# Substitutions in a minibinder against an archaeal Mrr domain protein

The target was a type IV restriction endonuclease Mrr domain-containing protein from a Candidatus Bathyarchaeota archaeon: MSIRRSRTQPYEKGRGFEYKVKRHLEGVGYTVFRSGGSRGPADLVAIKRDEVLLIQCRLHGYLNPKRRERLRVLAGNLGARAILAYREGRRLTLEVIWGGGGGGGR

The starting binder had 63 residues: SLRRGLFFAILMFENGDEDLKKIREEAKEFWEKNKNVSDEEFEKRLVKFAKEIDKKYFGEDDQ

This is the structural model for those sequences.
């Protein structure tokens, strides 16, 4: 996929993985907002008609247990899904931490 | 729901940088103005709002 960067800034390049996750989710129909801070409970909020995703983006796939639980609890309270997005080799992986698609079972 | 999702996105913008604080205020205004429209109309307006935010604050072109 070719990327056009007509208004590139240095720290936008440093945030490339989060941007890649955002673009991927937009490509499958989500409206995506960035939280903008490392202190927030999620890096991205992705919204569809009947679905809210709370996403932490971690390039190397590690989210410490306290932050993982915080995201899970927040998602449960909101009726949202908690997602850890990471790169595994060259592949973007979206791991569901909480709120899988079973519906009836939670 | 789309409304609840946006409300929590607004709360998460609380600790963002200066541009994201501006985004938070715009999202709150959007939410207040549109909280009583139908779900279908809210979704249509939310998609447009998100594109405007991307363009205004992140300089992103649609692809």
């Amino acid at each position: 996929m070719s990327i056009r960067r007509s208004r590139t800034q240095p720290y936008e390049k440093g945030r490339g993985f989060e941007y890649k996750v955002k673009r991927h989710l937009e490509g499958v129909g989500y409206t995506v907002f960035r939280s903008g801070g490392s202190r927030g409970p999620a890096d991205l909020v992705a919204i569809k008609r009947d679905e809210v995703l709370l996403i932490q983006c971690r390039l190397h796939g590690y989210l410490n247990p306290k932050r993982r639980e915080r995201l899970r609890v927040l998602a449960g309270n909101l009726g949202a899904r908690a997602i850890l997005a990471y790169r595994e080799g060259r592949r973007l992986t979206l791991e569901v931490i909480w709120g899988g698609g079973g519906g009836g079972g939670r | 729901s789309l409304r609840r999702g946006l409300f929590f996105a607004i709360l998460m913008f609380e600790n963002g940088d200066e541009d994201l604080k501006k985004i938070r205020e715009e999202a709150k205004e959007f939410w207040e103005k549109n909280k009583n429209v139908s779900d279908e109309e809210f979704e249509k307006r939310l998609v447009k709002f998100a594109k405007e935010i991307d363009k205004k604050y992140f300089g992103e072109d649609d692809q």

The site centered on target strands carrying T31, F33, R34, V45, I47, V52 and L54. Around them lay target helix residues Y19, K22, E26 and L78, and loops including G29–Y30, S35–G37 and R49–D50. All structures and binding effects here are model predictions, not experimental findings. Each step was made on, and compared with, the best design so far, called the template.

## Helix 3 and the binder's loops

Step 1 combined F8Q in binder helix 1 with A50Y in helix 3. The starting design had no reliable placement on the target, so neither old residue had known contacts. In a word, predicted binding was worse. The variant could not be placed either, leaving the result unexplained, and both substitutions were dropped.

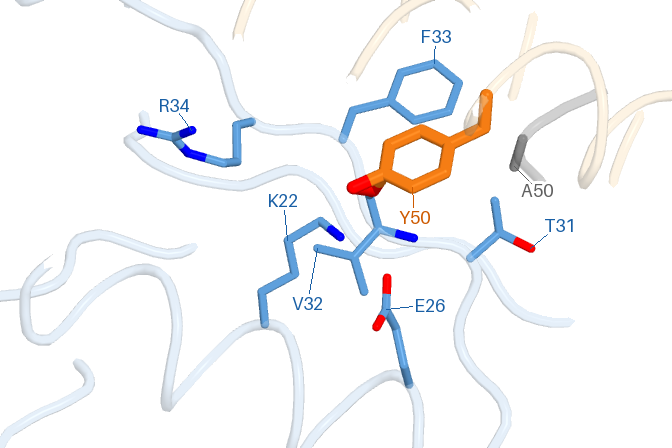
A50Y is shown near target K22, E26 and T31–R34, with the old side chain gray, the new one orange and target residues blue. In every panel, a dashed line is a polar contact in that particular model; the text goes by what most predictions agree on, which may be fewer bonds.

Step 2 made E60A, removing a charge from the binder's tail while its contacts were still unknown. With it introduced, predicted affinity held about steady. The binding position remained uncertain, and E60 stayed.

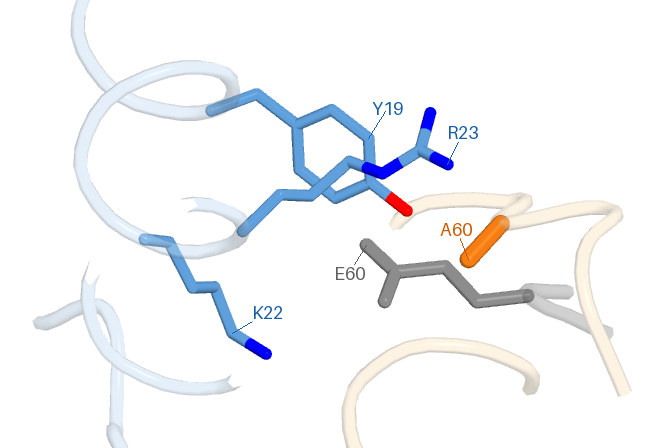
E60A is shown near target Y19, K22 and R23.

Step 3 paired D17S, in the loop after helix 1, with V47K in helix 3, neither position yet having defined contacts. Once they were made, the modelled interaction was strengthened, and this became the template. The binder now had a credible position, with K47 hydrogen bonding to target T31 and the backbone of G29 and Y30. S17 made no lasting contact. Lysine can reach out and donate hydrogen bonds as valine cannot, making it the likelier contributor.

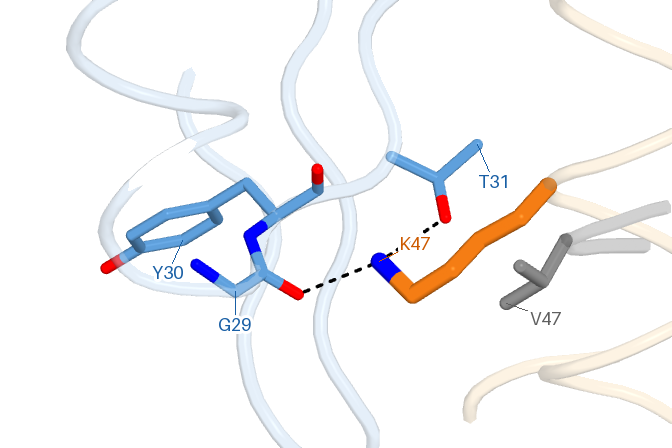
V47K is shown with target G29, Y30 and T31.

## Helix 1 and its neighbors

Step 4 made F8I and L20E. Binder F8 had rested on target L78, and L20, in helix 2, on target S35. The variant was expected to bind more tightly than the template and replaced it. I8 touched both target V52 and L78, while E20 lay against target S35 and G36 and hydrogen bonded to the G37 backbone. Binder R4 also gained a bond to the target L78 backbone, though F13 left target F33 and V45. Isoleucine plausibly suited the aliphatic patch, and glutamate the exposed backbone of a glycine-rich loop, but their contributions could not be separated.

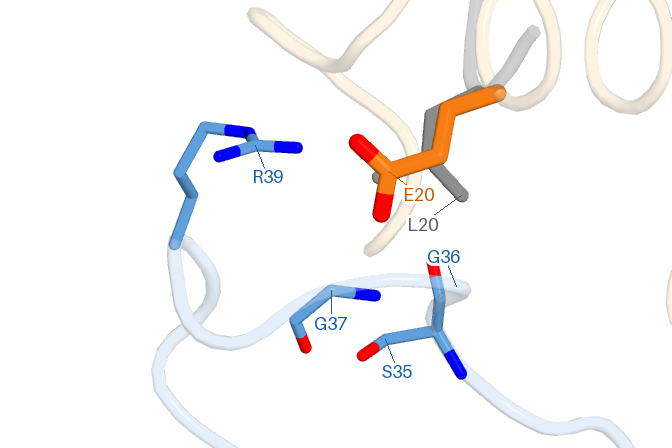
L20E is shown with target S35, G36, G37 and R39.

Step 5 made M12F and E40Y. Binder M12 had sat against target V45 and L74, while E40, in helix 3, only grazed target R49. By prediction, the pair left the binder holding about as tightly, and it was not kept. F12 added target P41, L54 and L78 to its contacts, whereas Y40 had no stable partner. The hydrophobic patch apparently had room for a ring, but wider contact brought no net gain in this pairing.

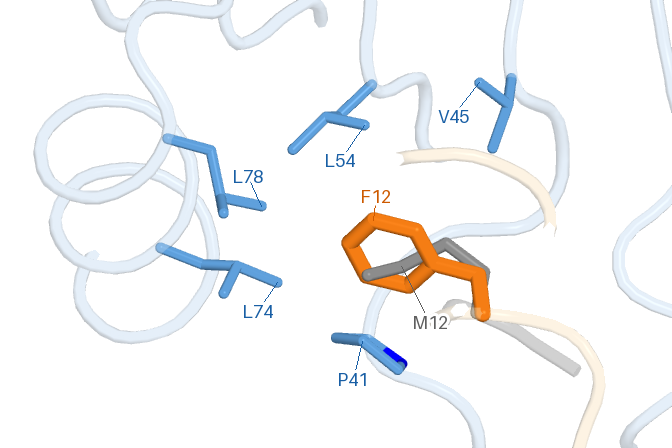
M12F is shown with target P41, V45, L54, L74 and L78.

Step 6 made S1W and A50V. Binder S1 had shared a backbone hydrogen bond with target R49, and A50 had lain against target F33. The takeaway was that predicted binding deteriorated, so the template stood. W1 leaned on target D50 and G79 instead of making that bond, V50 touched target T31 as well as F33, and binder E20 lost its bond to target G37. Extra bulk at position 50 may have shifted the binder, although tryptophan could also have been responsible.

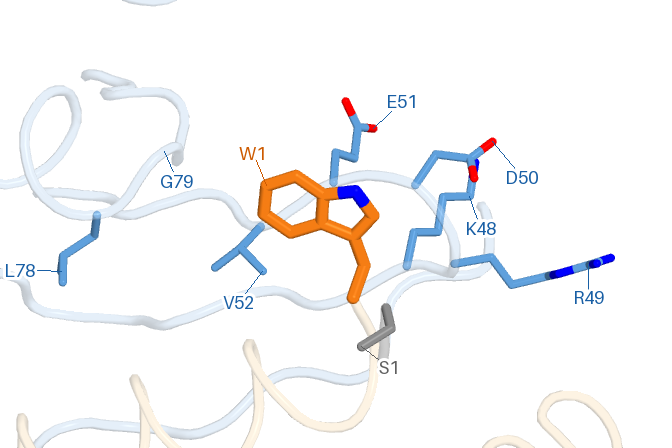
S1W is shown with target K48–V52, L78 and G79.

Step 7 made S17D, restoring the original residue where serine had no consistent target contact. The predicted effect was, in short, neutral, and S17 stayed. Aspartate found no steady partner either, supporting the inference that V47K had driven the gain in step 3.

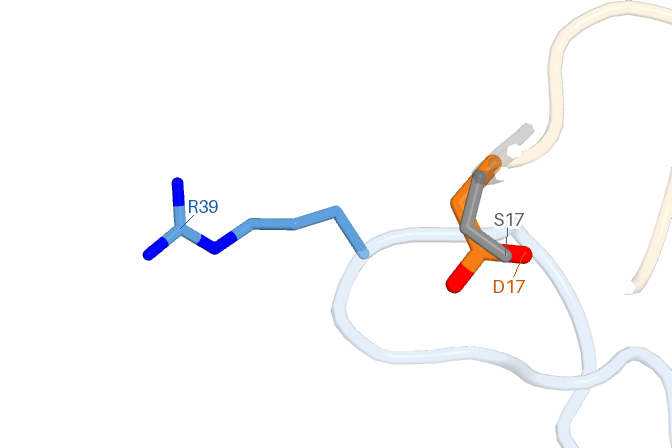
S17D is shown near target R39.

Step 8 made M12I and A50K, replacing the binder residues that touched target V45 and L74, and target F33, respectively. With both introduced, computed affinity fell, and they were discarded. I12 kept only V45. K50 touched target T31 and F33 and bonded to the V32 backbone, but brought its positive charge close to target K22. Binder E20 lost its bond to target G37, K47 its bond to target T31, and L46 its contact with target F33. Repulsion, crowding or isoleucine's shorter reach could each have contributed. Tyrosine, valine and lysine at position 50 had all accompanied predicted losses, suggesting a preference for a small residue, though none was tested alone.

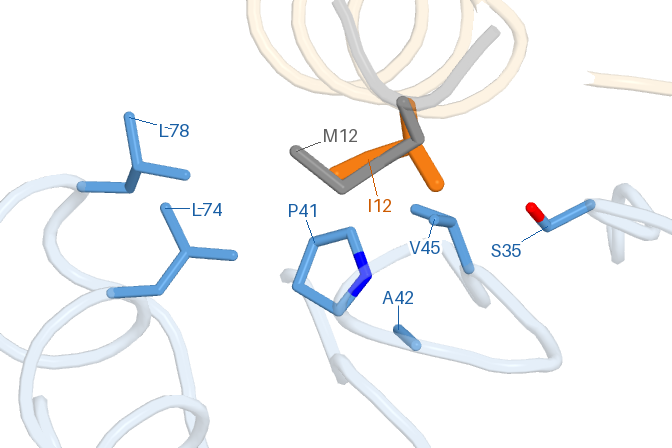
M12I is shown with target S35, P41, A42, V45, L74 and L78.

## Aromatic contacts along target F33–G36

Step 9 made F49L and F58W in helix 3. Binder F49 had touched target F33, and F58 target R34 and G36. Once they were made, the modelled interaction was essentially preserved, and the template was unchanged. L49 had no regular contact, but binder F13 and I53 picked up target F33, perhaps compensating. W58 kept the same partners, so this edge seemed to accept either ring.

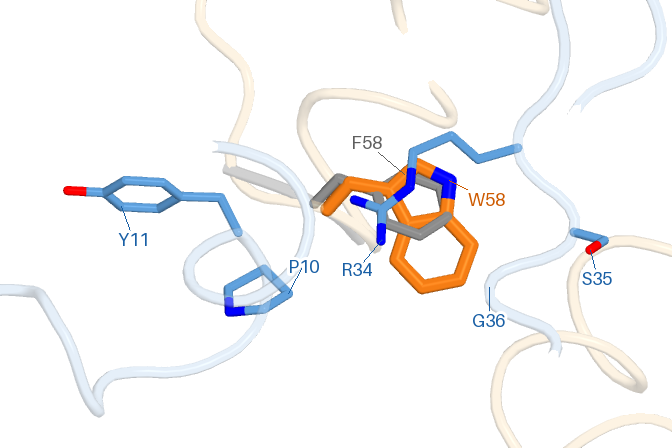
F58W is shown with target P10, Y11, R34, S35 and G36.

Step 10 made F13A alone, at a helix 1 position that had lain across target R34 and S35. The variant was expected to bind less tightly than the template, so F13 stayed. A13 merely brushed S35. A methyl group probably could not replace the surface that the ring had covered.

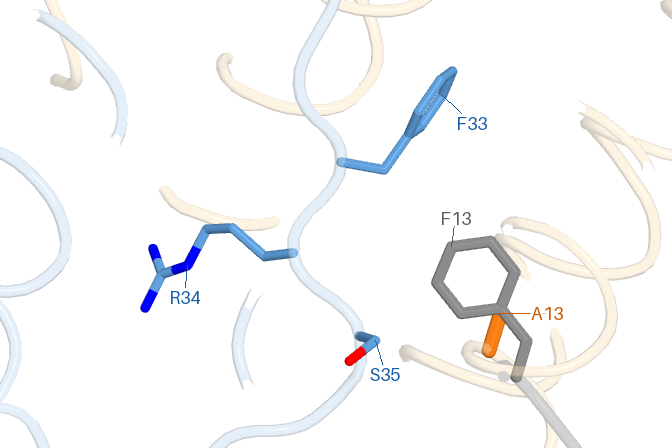
F13A is shown with target F33, R34 and S35.

## Charged and polar contacts

Step 11 made K47L and E60V. Binder K47 had hydrogen bonded to target T31 and the G29 backbone. E60 had rested on target Y19 and K22 and formed salt bridges with K22 and R34. The pair was predicted to leave the binder holding far less tightly and was rejected. L47 scarcely reached T31, and V60 had no persistent contact. Hydrophobic side chains could not supply the lost polar bonds, which probably explained the drop, though each position's share was unknown. The neutral E60A result settled little, since it predated any reliable binding position.

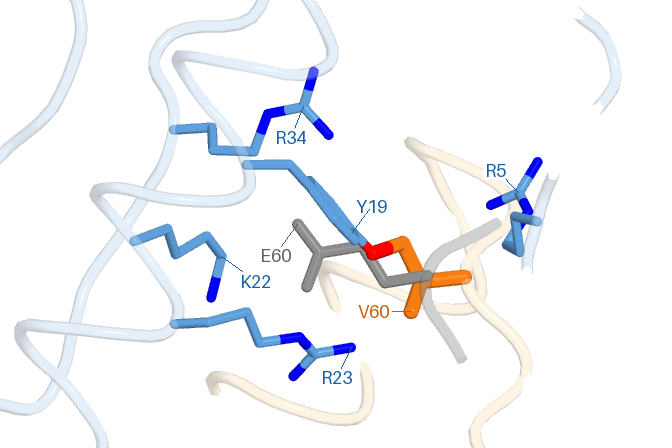
E60V is shown with target R5, Y19, K22, R23 and R34.

Step 12 made L6Y in helix 1 and E20L. Binder L6 had touched target F33, while E20 had touched target S35 and G36 and bonded to the G37 backbone. The upshot was that predicted binding held roughly steady, and neither was adopted. Y6 stayed on F33, and L20 retained only S35. Binder L2 gained a backbone bond to target R49, and M12 and F13 reached target L54 and F33, respectively. Either these gains offset the loss, or the glutamate contributed little.

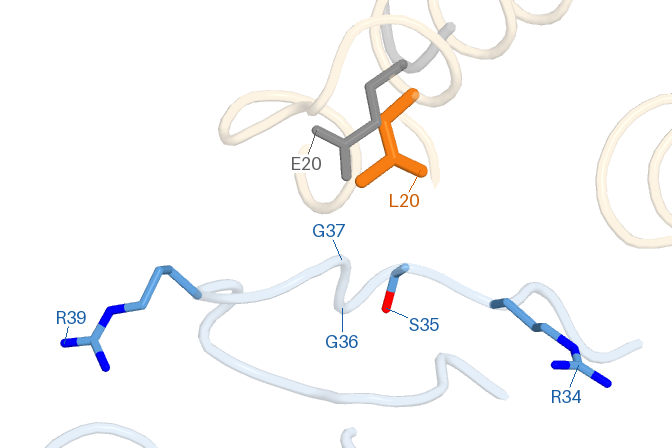
E20L is shown with target R34–G37 and R39.

Step 13 made D54R in helix 3. The aspartate had formed a salt bridge with target K22 while sitting near the like-charged target E26. Put briefly, predicted binding was far worse, and D54 stayed. The variant could no longer be placed reliably. Arginine might have complemented E26, but it removed the salt bridge and presumably set a larger, positive side chain against K22.

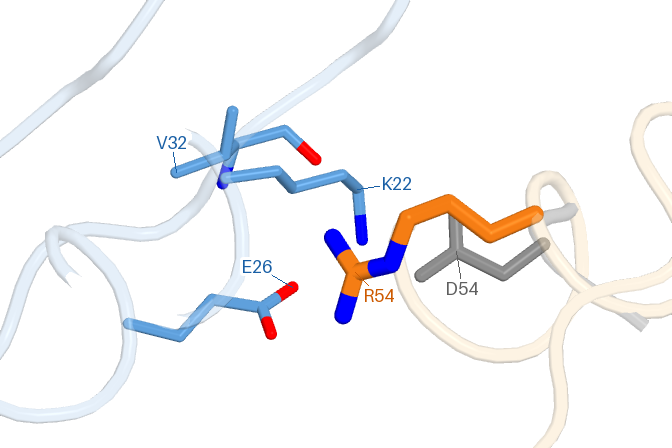
D54R is shown near target K22, E26 and V32, with the variant laid onto the earlier design's pose.

## Helix 1 and the chain ends

Step 14 made L2P at the start of helix 1, where leucine had lain against target I47, K48 and R49. With proline introduced, predicted affinity rose, giving a new template. P2 only skimmed I47 and R49, but binder R4 and E43 gained hydrogen bonds to the backbone of target D50 and R49, respectively, and F13 reached target F33. Proline is well tolerated in a helix's first turn, and its compact ring may have let these neighbors settle against the target loop.

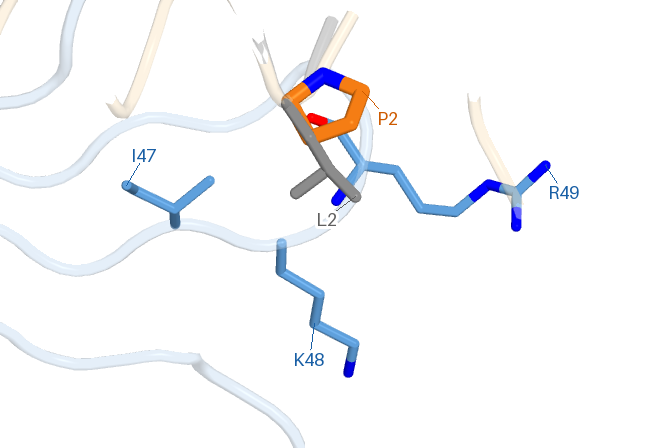
L2P is shown with target I47, K48 and R49.

Step 15 made A9L and E26D. Binder A9 had touched target F33 and V45, while binder E26, in helix 2, had no sustained contact. Once they were made, the computed interaction was strengthened, and both were carried forward. L9 kept the same partners, and D26 stayed off the interface. Binder E20 gained hydrogen bonds to target S35 and the G36 backbone, while L6 and F13 left target F33, and F13 also left R34. Leucine probably filled the hydrophobic space better, although it was not tested alone.

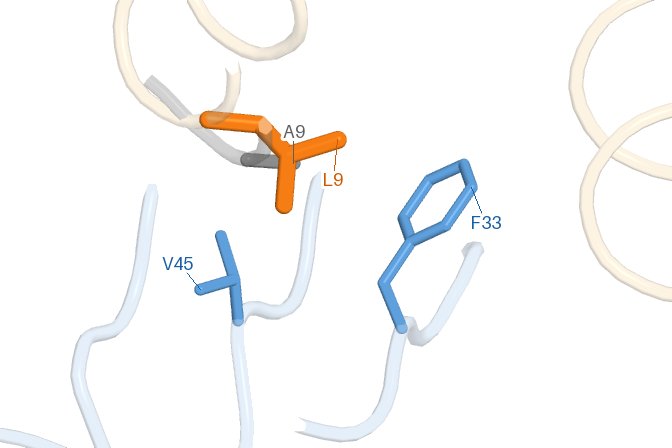
A9L is shown with target F33 and V45.

Step 16 made D62N in the tail, where aspartate had no steady partner. The variant was expected to bind about as well as the template and was not retained. N62 made only glancing contact with target Y19 and R23, probably too peripheral to matter.

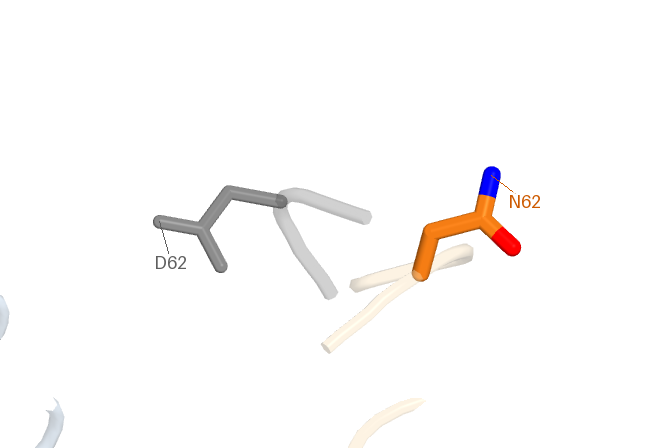
D62N is shown with the old binder laid onto the new pose and no target residue close enough to draw.

## The interface as a whole

The best design came from step 15 and carried L2P, F8I, A9L, D17S, L20E, E26D and V47K. It was predicted to bind far better than the start, with a confidently modelled interface: SPRRGLFILILMFENGSEDEKKIREDAKEFWEKNKNVSDEEFEKRLKKFAKEIDKKYFGEDDQ

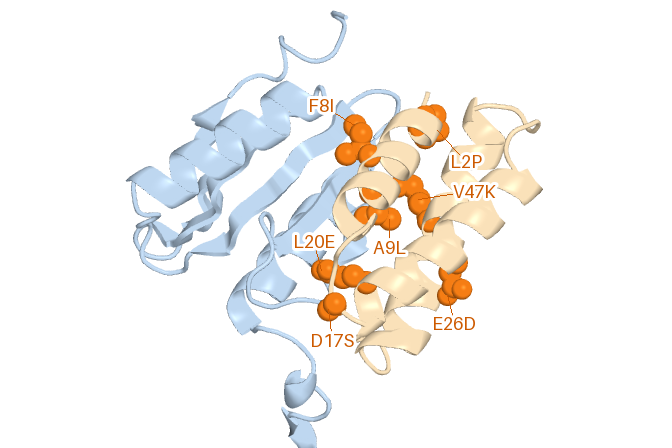
The final complex is shown with the target pale blue, the binder pale orange and side chains that differ from the start as orange spheres.

The predictions favored a hydrophobic center with polar anchors around it. Binder I8, L9 and M12 covered target F33, V45, V52, L54 and L78, while L46, F49 and a small A50 gathered on target F33. Along target R34–G36, a ring was preferred to alanine at binder position 13, and either phenylalanine or tryptophan served at 58.

At the rim, the predictions favored a long hydrogen bond donor at binder position 47, facing target G29–T31, and an acid at 54, facing target K22. They also favored proline at 2, with binder R4 and E43 bonding to the backbone of target R49–D50. Binder E20 suited the target's S35–G37 loop but appeared replaceable, and positions 17 and 62 mattered little. The changes they disfavored were a positive charge near target K22, trimming F13, making positions 47 and 60 hydrophobic together and, less certainly, enlarging A50.